# Shaping an antibody interface against a plasmid stabilization protein

The target was a plasmid stabilization protein from Halobacteria: MNRSRTTRRVLLAGGAAAFGAAIAGCTGDSDSGSGSGSGDDNAVMAGTRNQPTAFVPEELEVSAGTTVTWEWGTDNHNIHVQNQPEGADWPGESEVFNEGHEYSYTFEIPGTYEYICQPHASRGMAGAIVVEE

The starting antibody Fv, numbered sequentially along each chain: VH: EVQLQESGPSLVKPSQTLSLTCSVTGDSVTSKFWSWIRKFPGNKLEYMGYIRRSGKTYYHPSLKSRISITRDTSKNQYYLQLNSVTTEDTATYYCASFSGGVWGAGTTVTVSS VL: DIVLTQSPATLSVTPGDSVSLSCRASQSIDKILHWYQQKSHESPRLLIKYASYRMSGIPSRFSGSGSGTDFTLSINSVETEDFGMYFCQQRRSNPYTFGGGTKLEIK

Folding the sequences together gives this model.
Amino acid sequence: MNRSRTTRRVLLAGGAAAFGAAIAGCTGDSDSGSGSGSGDDNAVMAGTRNQPTAFVPEELEVSAGTTVTWEWGTDNHNIHVQNQPEGADWPGESEVFNEGHEYSYTFEIPGTYEYICQPHASRGMAGAIVVEE
Amino acid sequence: EVQLQESGPSLVKPSQTLSLTCSVTGDSVTSKFWSWIRKFPGNKLEYMGYIRRSGKTYYHPSLKSRISITRDTSKNQYYLQLNSVTTEDTATYYCASFSGGVWGAGTTVTVSS
Amino acid sequence: DIVLTQSPATLSVTPGDSVSLSCRASQSIDKILHWYQQKSHESPRLLIKYASYRMSGIPSRFSGSGSGTDFTLSINSVETEDFGMYFCQQRRSNPYTFGGGTKLEIK
């Protein structure tokens, strides 16, 4: 009985299944609206091997009610919220974590949310989530 | 290394449409949000708007009836179109990344008869 | 619209002087204030984000401080390459706005 298959894919690919409640990359959709969406649409890497001090993608656009997942691909990152719409209460992930950590948040209030990685802010490690109706 | 370069006319007559191109190298025009910003004589800067990774746009409210920001992914370019220009649209126009970390060199456009 | 007022409009100094440039917002923008430098015939260069985070490649003689409505860019021991225009920008809310600039020039 295998339950673990879904955990990993749901979290990372989350972008795909879970987080893709299928958006964006779902652009593909050319064909159908079925929604297996792409996890990439709702997922952000906190560092990658090629960009160890960046959020990838740097900017992400989602609909209100979407859950975004961050995965730490390298060490020594946090999510320190800099700007968010009035009424929003996104706390970020204020403690510093290393590779393999994951964090998710569901964005309900439309507007622009901006954040940094405090350990790497001087290197420009920052990102934005634009939440639409 | 991301680089941006504006191109387009340096002189446009009143009531015409100003059209500018930003060529993006070192990154895909669909991987980030991209902006247009202008600087008037006298050093006043105005944030005109931006295009998102999806192709949707944000425009400064004072420009929204005249402005269009679009892109062409096959050429890796994005564009500014400003309709019905007046001499008050004379400015240096910049393309820039949304974050403000990368700017083009700027192109000066004069609106004059 | 959130108005940013920069002062002084012009600051004349000798290389080696230390200076402070002011940016005041018409309402609180928390720390969502960025500083740009623009030298003659160049495009703007981002110096500092979120009031105090100096960007990579920017000399340590540049620093920023402030929150709410009052912000300062400080340059310790101005060098000849520092002369030019300095602009603040708020990104607390759309439309994003810039200050009118401070010209830093040689005395």
């Amino acid at each position: 009985m295998n339950r673990s298959r879904t955990t990993r894919r749901v979290l990372l690919a989350g972008g795909a299944a879970a987080f893709g409640a299928a958006i964006a990359g779902c652009t593909g959709d050319s064909d159908s609206g079925s929604g297996s969406g792409s996890g990439d649409d709702n997922a952000v890497m906190a560092g990658t091997r090629n960009q160890p001090t960046a959020f990838v993608p740097e900017e992400l656009e989602v609909s209100a009610g979407t859950t975004v997942t961050w995965e730490w691909g390298t060490d020594n990152h946090n999510i320190h919220v800099q700007n968010q719409p009035e009424g929003a209460d996104w706390p970020g992930e204020s403690e510093v974590f290393n590779e393999g950590h994951e964090y998710s948040y569901t964005f309900e209030i439309p507007g622009t949310y901006e954040y940094i990685c405090q350990p790497h802010a001087s290197r420009g490690m920052a990102g934005a989530i634009v939440v639409e109706e | 290394e991301v680089q941006l370069q504006e191109s387009g006319p340096s002189l446009v007559k009143p009531s015409q449409t100003l059209s500018l191109t930003c060529s993006v190298t070192g990154d895909s025009v669909t991987s980030k949000f991209w902006s247009w910003i202008r600087k008037f004589p006298g050093n006043k800067l105005e944030y005109m708007g931006y295009i998102r990774r999806s192709g949707k746009t944000y425009y400064h409210p004072s420009l929204k009836s005249r402005i269009s920001i679009t892109r062409d992914t096959s050429k890796n370019q994005y564009y500014l179109q400003l309709n019905s220009v007046t001499t008050e649209d004379t400015a240096t126009y910049y393309c820039a990344s949304f974050s403000g970390g990368v700017w083009g060199a700027g192109t000066t456009v004069t609106v004059s008869s | 619209d959130i108005v940013l007022t920069q002062s002084p409009a012009t600051l004349s100094v000798t290389p080696g002087d230390s200076v402070s440039l002011s940016c005041r917002a018409s309402q609180s923008i928390d720390k969502i204030l960025h500083w740009y430098q623009q030298k003659s015939h160049e495009s703007p260069r981002l110096l500092i984000k979120y009031a105090s985070y100096r960007m990579s490649g920017i000399p340590s003689r540049f620093s920023g401080s402030g929150s709410g409505t009052d912000f300062t860019l400080s340059i310790n021991s101005v060098e000849t390459e520092d002369f030019g225009m300095y602009f603040c920008q708020q990104r607390r809310s759309n439309p994003y706005t810039f200050g009118g600039g401070t010209k830093l020039e040689i005395k």

Every structure and binding outcome here came from computation rather than experiment.

## The contacts at target E59 and Q82

Round 1 changed F to D at heavy-chain position 33 and I to A at light-chain position 32. With these changes, the binder's predicted hold on the target loosened sharply. Heavy-chain F33 had rested against target E59 and V130, and light-chain I32 against target Q82 and N83. Both replacements removed hydrophobic surface, but the variant could not be placed reliably, and neither could be singled out.

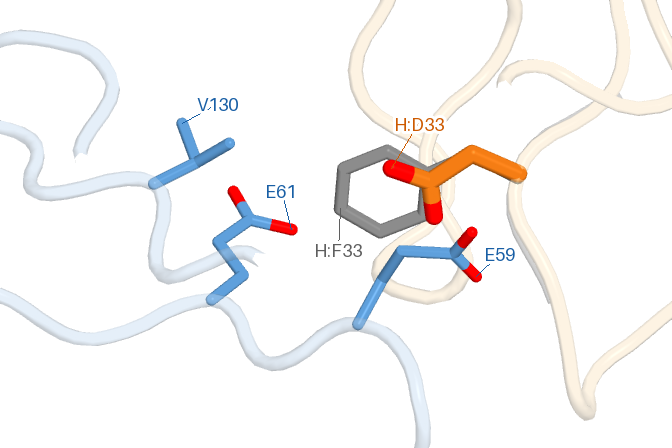
Heavy-chain F to D at position 33, overlaid on the parent pose near target E59, E61 and V130, with the old side chain gray, the new one orange and the target blue. Each close-up shows one of several predicted models, with close polar atoms joined by dashes; a bond that most other predictions lack is treated as absent in the text.

When it came to round 2, Y to Q at light-chain position 50 and R to L at light-chain position 54, predicted binding got much worse. Light-chain Y50 had lain against target Q82 and I116 and hydrogen-bonded to target E114, while light-chain R54 only grazed target S122. The tyrosine seemed the costlier loss, though no dependable structure emerged to confirm that.

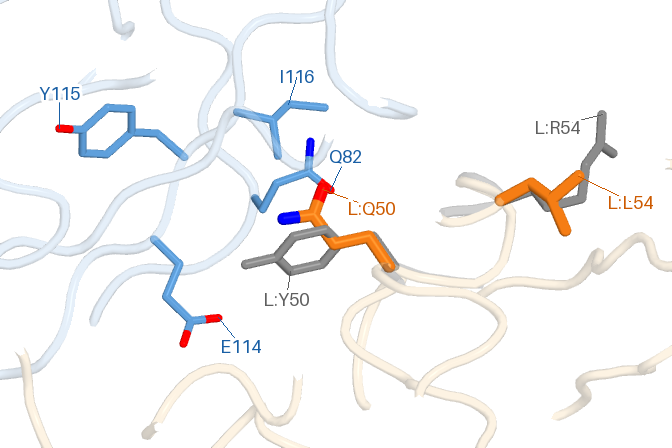
Light-chain Y to Q at position 50 and R to L at position 54, overlaid on the parent pose near target Q82, E114 and I116.

The round 3 variant, F to L at heavy-chain position 98, was predicted to associate less readily than the parent sequence. The ring had pressed against target E59, which the smaller leucine hardly reached. The binder shifted, gaining heavy-chain contacts with target E61 but losing light-chain hydrogen bonds to target E114 and N83. Bulk here probably helped seat both chains.

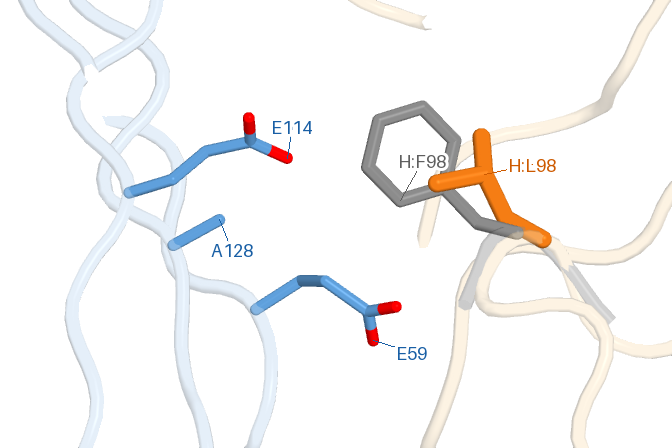
Heavy-chain F to L at position 98, beside target E59, E114 and A128.

## The light chain at target N83 and S122

Round 4 changed I to N at light-chain position 32 and S to E at light-chain position 56. With this pair, the modelled hold tightened. Light-chain N32 stayed against target N83 but let go of Q82. Light-chain E56 kept the backbone hydrogen bond to target S122 and added contact with target R123. An amide may have suited the polar patch, and an acid the nearby arginine, but their contributions were not separated. Both were carried into the new parent sequence.

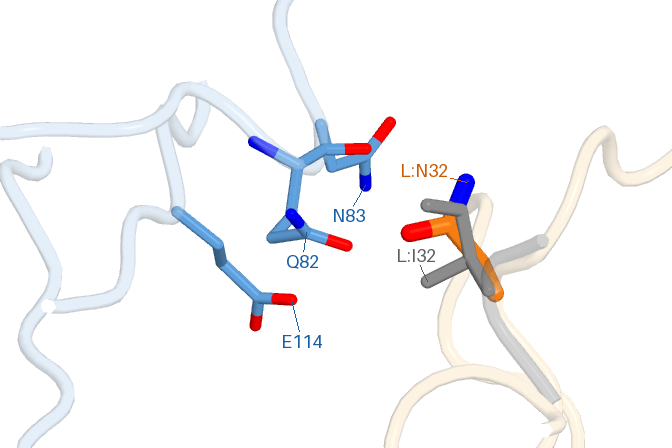
Light-chain I to N at position 32, beside target Q82, N83 and E114.

As for round 5, N to H at light-chain position 32 and R to S at light-chain position 92, computed binding got far worse. Light-chain N32 had touched target N83, and light-chain R92 had hydrogen-bonded to target N83 and the Q84 backbone. Serine may have been too short, or histidine too bulky; without a trustworthy pose, the cause stayed open.

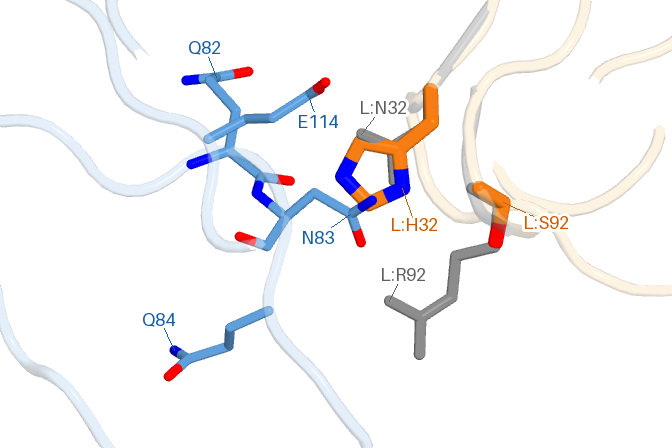
Light-chain N to H at position 32 and R to S at position 92, overlaid on the parent pose near target Q82, N83 and Q84.

## The heavy chain along target P57 to E61

The round 6 variant, R to D at heavy-chain position 53, was expected to associate about as readily as the parent sequence. The arginine had touched target P57 and hydrogen-bonded to the target E59 backbone, whereas aspartate sat near the like-charged target E61. New contacts elsewhere, including a salt bridge from heavy-chain K32 to target E58, may have compensated. The change was not kept.

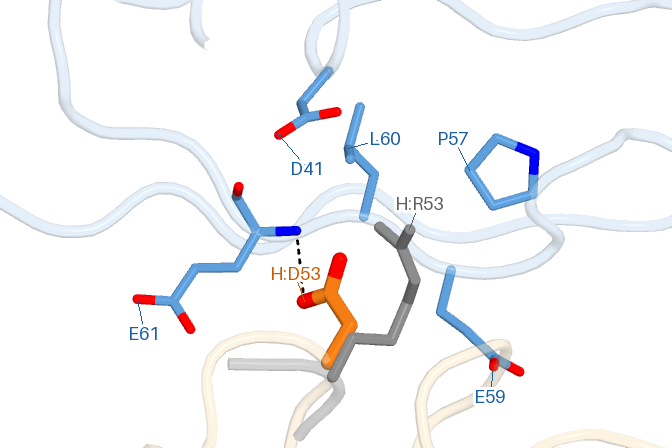
Heavy-chain R to D at position 53, beside target P57, E59 and E61.

With S to A at heavy-chain position 54 in round 7, the predicted hold was essentially unchanged. Serine had hydrogen-bonded to target E61; alanine nestled against that residue and bonded through its backbone, so the hydroxyl appeared dispensable. The parent sequence kept serine.

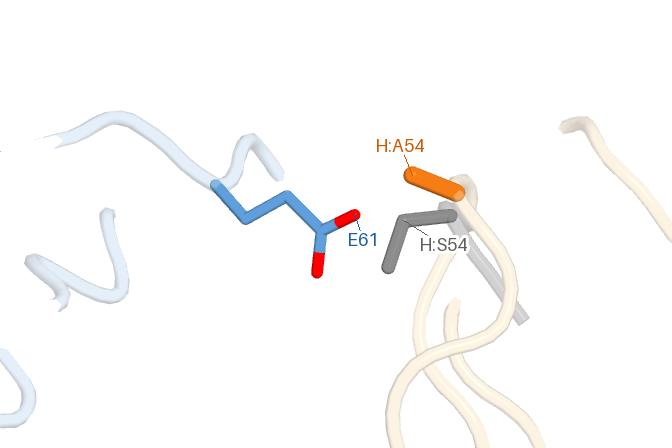
Heavy-chain S to A at position 54, beside target E61.

When round 8 tried F to E at heavy-chain position 33, modelled binding got much worse. The binder adopted a different pose, with the glutamate hydrogen-bonding to target N98 instead of covering target E59 and V130. This lone change suggested that the ring mattered, and a negative charge beside target E59 may have added to the cost.

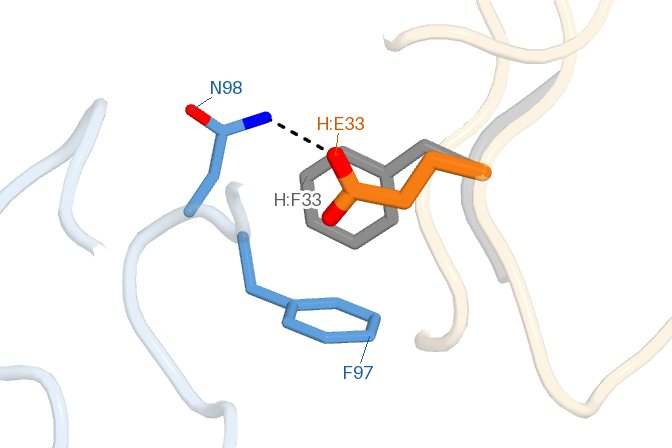
Heavy-chain F to E at position 33 near target F97 and N98, with the parent binder overlaid on the new pose.

## Both chains, from target E59 to Q84

The round 9 variant, F to P at heavy-chain position 33 and R to K at light-chain position 92, was predicted to associate far less readily than the parent sequence. No reliable placement was found. Heavy-chain F33 had engaged target E59 through both ring and backbone, and proline offers neither an aromatic face nor a backbone NH. Lysine kept the charge of light-chain R92, but perhaps not its hydrogen bonds to target N83 and Q84.

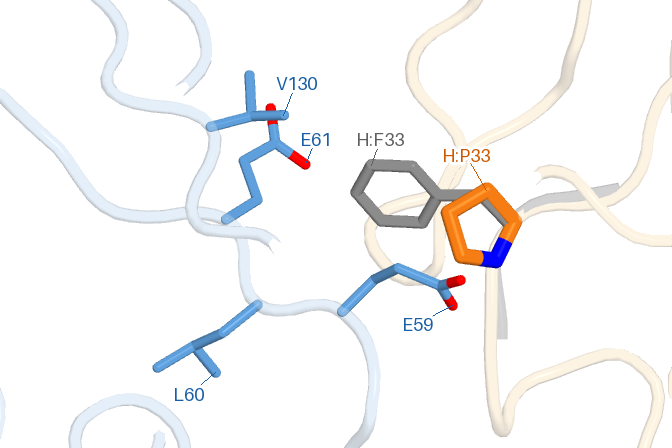
Heavy-chain F to P at position 33, overlaid on the parent pose near target E59, E61 and V130.

Round 10 changed R to K at heavy-chain position 53 and N to S at light-chain position 32. With these, the computed hold loosened. Lysine preserved the bond to the target E59 backbone and gained one to target E61, but left target P57. Serine only brushed target N83, where asparagine had sat snugly. Either loss could have contributed.

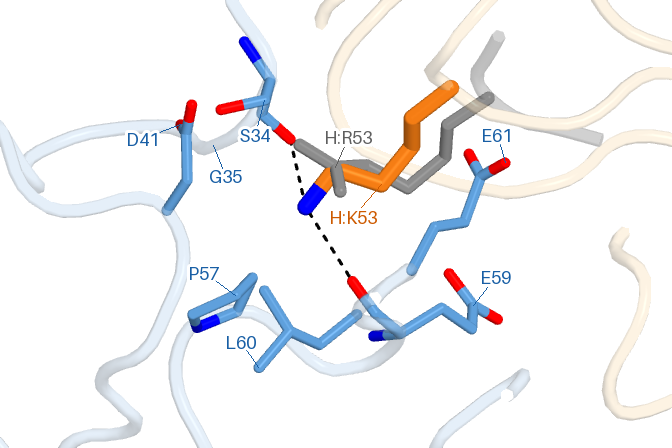
Heavy-chain R to K at position 53, beside target P57, E59 and E61.

When round 11 paired R to K at heavy-chain position 53 with Y to L at light-chain position 50, predicted binding got far worse. The complex was too uncertain to interpret. Since the same lysine had accompanied a milder drop in round 10, suspicion fell on leucine, which lacked the ring that had covered target Q82 and I116 and the hydroxyl to reach target E114.

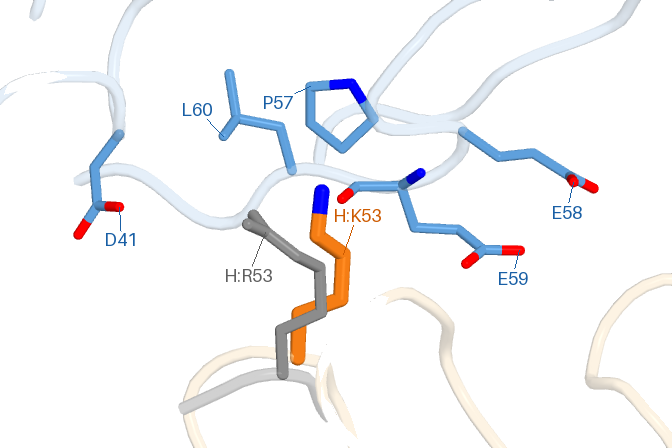
Heavy-chain R to K at position 53, overlaid on the parent pose near target P57, E58 and E59.

The round 12 variant, R to Q at light-chain position 91 and R to N at light-chain position 92, was expected to associate much less readily than the parent sequence. Light-chain Q91 lost the salt bridge to target E114 and the backbone bond to target N83. Light-chain N92 kept only its backbone bond to target N83, no longer reaching Q84. Thinning this polar network apparently outweighed new heavy-chain contacts with target E61.

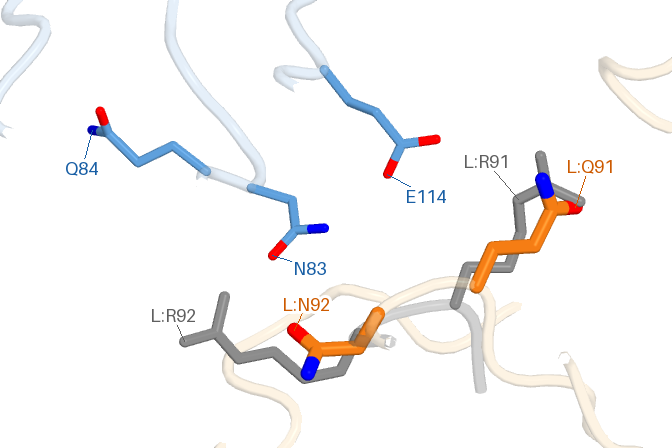
Light-chain R to Q at position 91 and R to N at position 92, beside target N83, Q84 and E114.

Round 13 changed R to T at heavy-chain position 53 and N back to I at light-chain position 32. With both, the modelled hold loosened. Threonine gave up target P57 and E59 and merely skimmed E61, while isoleucine resumed its contacts with target Q82 and N83. Heavy-chain position 53 had tolerated aspartate, which hinted, without proving it, that the light-chain asparagine was worth keeping.

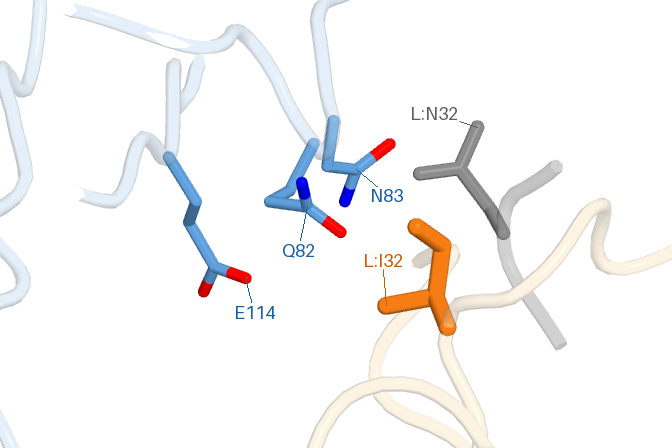
Light-chain N to I at position 32, beside target Q82, N83 and E114.

## The strand surface around target E114

When it came to round 14, F to W at heavy-chain position 98, predicted binding got better. Phenylalanine had met only target E59; the larger indole also reached target T112, E114 and A128. Neighboring heavy-chain residues gained contacts with target E61, although light-chain R91 lost its salt bridge to target E114. Together with the leucine result, this suggested a space that rewarded a broad ring. Tryptophan joined the parent sequence.

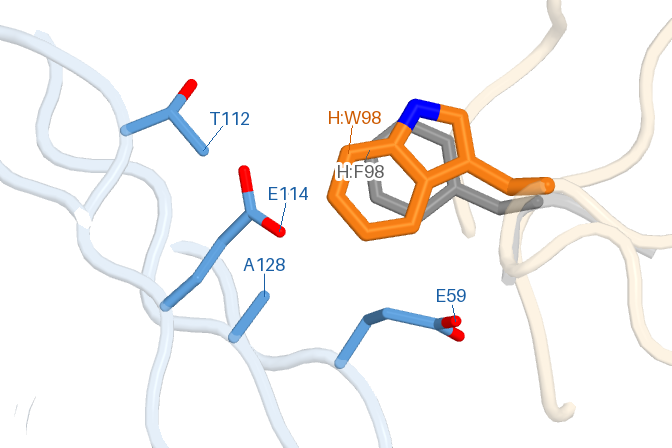
Heavy-chain F to W at position 98, beside target E59, T112, E114 and A128.

The round 15 variant, Y to E at light-chain position 53, was predicted to associate less readily than the parent sequence. Tyrosine had covered target I116 and A121, which glutamate scarcely contacted. A charged side chain was probably a poor partner for that nonpolar patch.

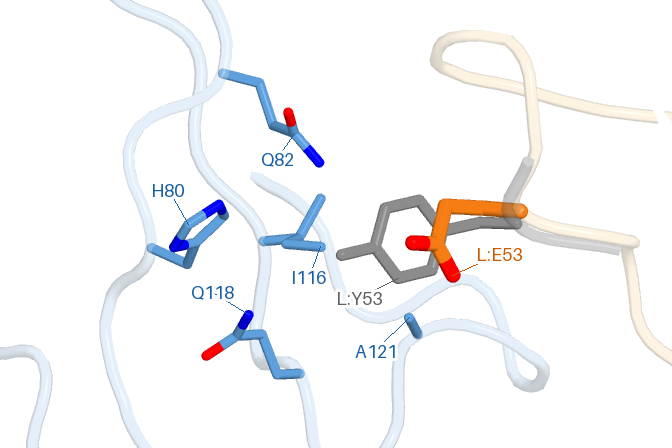
Light-chain Y to E at position 53, beside target I116, Q118 and A121.

Round 16 changed F to R at heavy-chain position 33 and N to Y at light-chain position 32. With them, the computed hold loosened greatly, and no credible pose remained. Arginine might seem suited to target E59 and E61, but it replaced the ring lying against them and V130. Tyrosine may also have crowded target N83, so the blame could not be assigned.

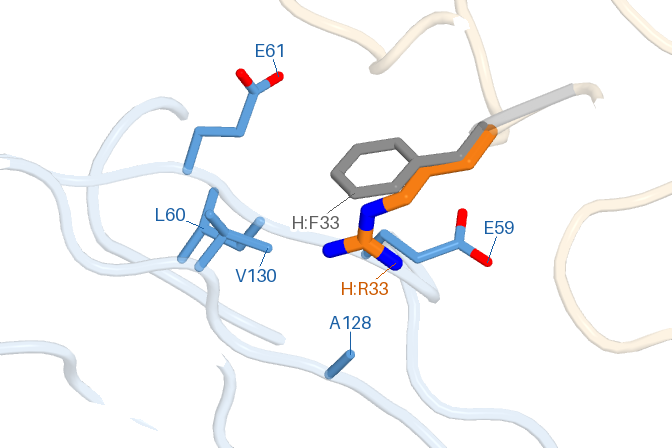
Heavy-chain F to R at position 33, overlaid on the parent pose near target E59, E61 and V130.

As for round 17, Y to I at light-chain position 50, modelled binding got worse. Isoleucine still touched target Q82 and I116 but could not hydrogen-bond to target E114. Light-chain E56 also slipped off target R123, though heavy-chain K32 gained a salt bridge to target E58. Alongside the glutamine and leucine variants, this suggested that the site favored a ring and hydroxyl together.

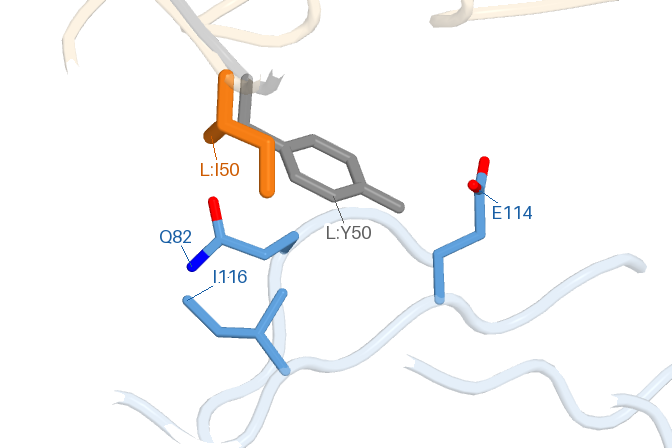
Light-chain Y to I at position 50, beside target Q82, E114 and I116.

## The whole interface

The best design came from round 14 and was predicted to bind far better than the start, with a confidently modelled interface. It carried F to W at heavy-chain position 98, I to N at light-chain position 32 and S to E at light-chain position 56.

Its sequence: VH: EVQLQESGPSLVKPSQTLSLTCSVTGDSVTSKFWSWIRKFPGNKLEYMGYIRRSGKTYYHPSLKSRISITRDTSKNQYYLQLNSVTTEDTATYYCASWSGGVWGAGTTVTVSS VL: DIVLTQSPATLSVTPGDSVSLSCRASQSIDKNLHWYQQKSHESPRLLIKYASYRMEGIPSRFSGSGSGTDFTLSINSVETEDFGMYFCQQRRSNPYTFGGGTKLEIK

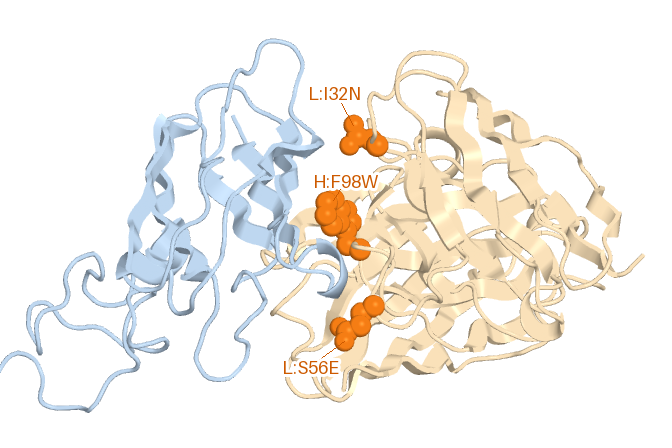
The whole final complex, with the target pale blue, the binder pale orange and side chains that differ from the start as orange spheres.

The predictions favored aromatic side chains across the target's strands: heavy-chain F33 on target E59, E61 and V130, heavy-chain W98 spanning target E59, T112, E114 and A128, and light-chain Y50 and Y53 around target I116.

Around those rings, they favored polar partners: light-chain N32, R91 and R92 by target N83 and Q84, and light-chain E56 by target S122 and R123, although these were only tested in paired changes. Heavy-chain R52 and K56 supplied positive charge near target E61 and E132 but were never varied, while heavy-chain positions 53 and 54 each tolerated a substitution.

The changes to avoid, by these predictions, were trading interface rings for acidic or aliphatic side chains and shortening light-chain R91 and R92 together.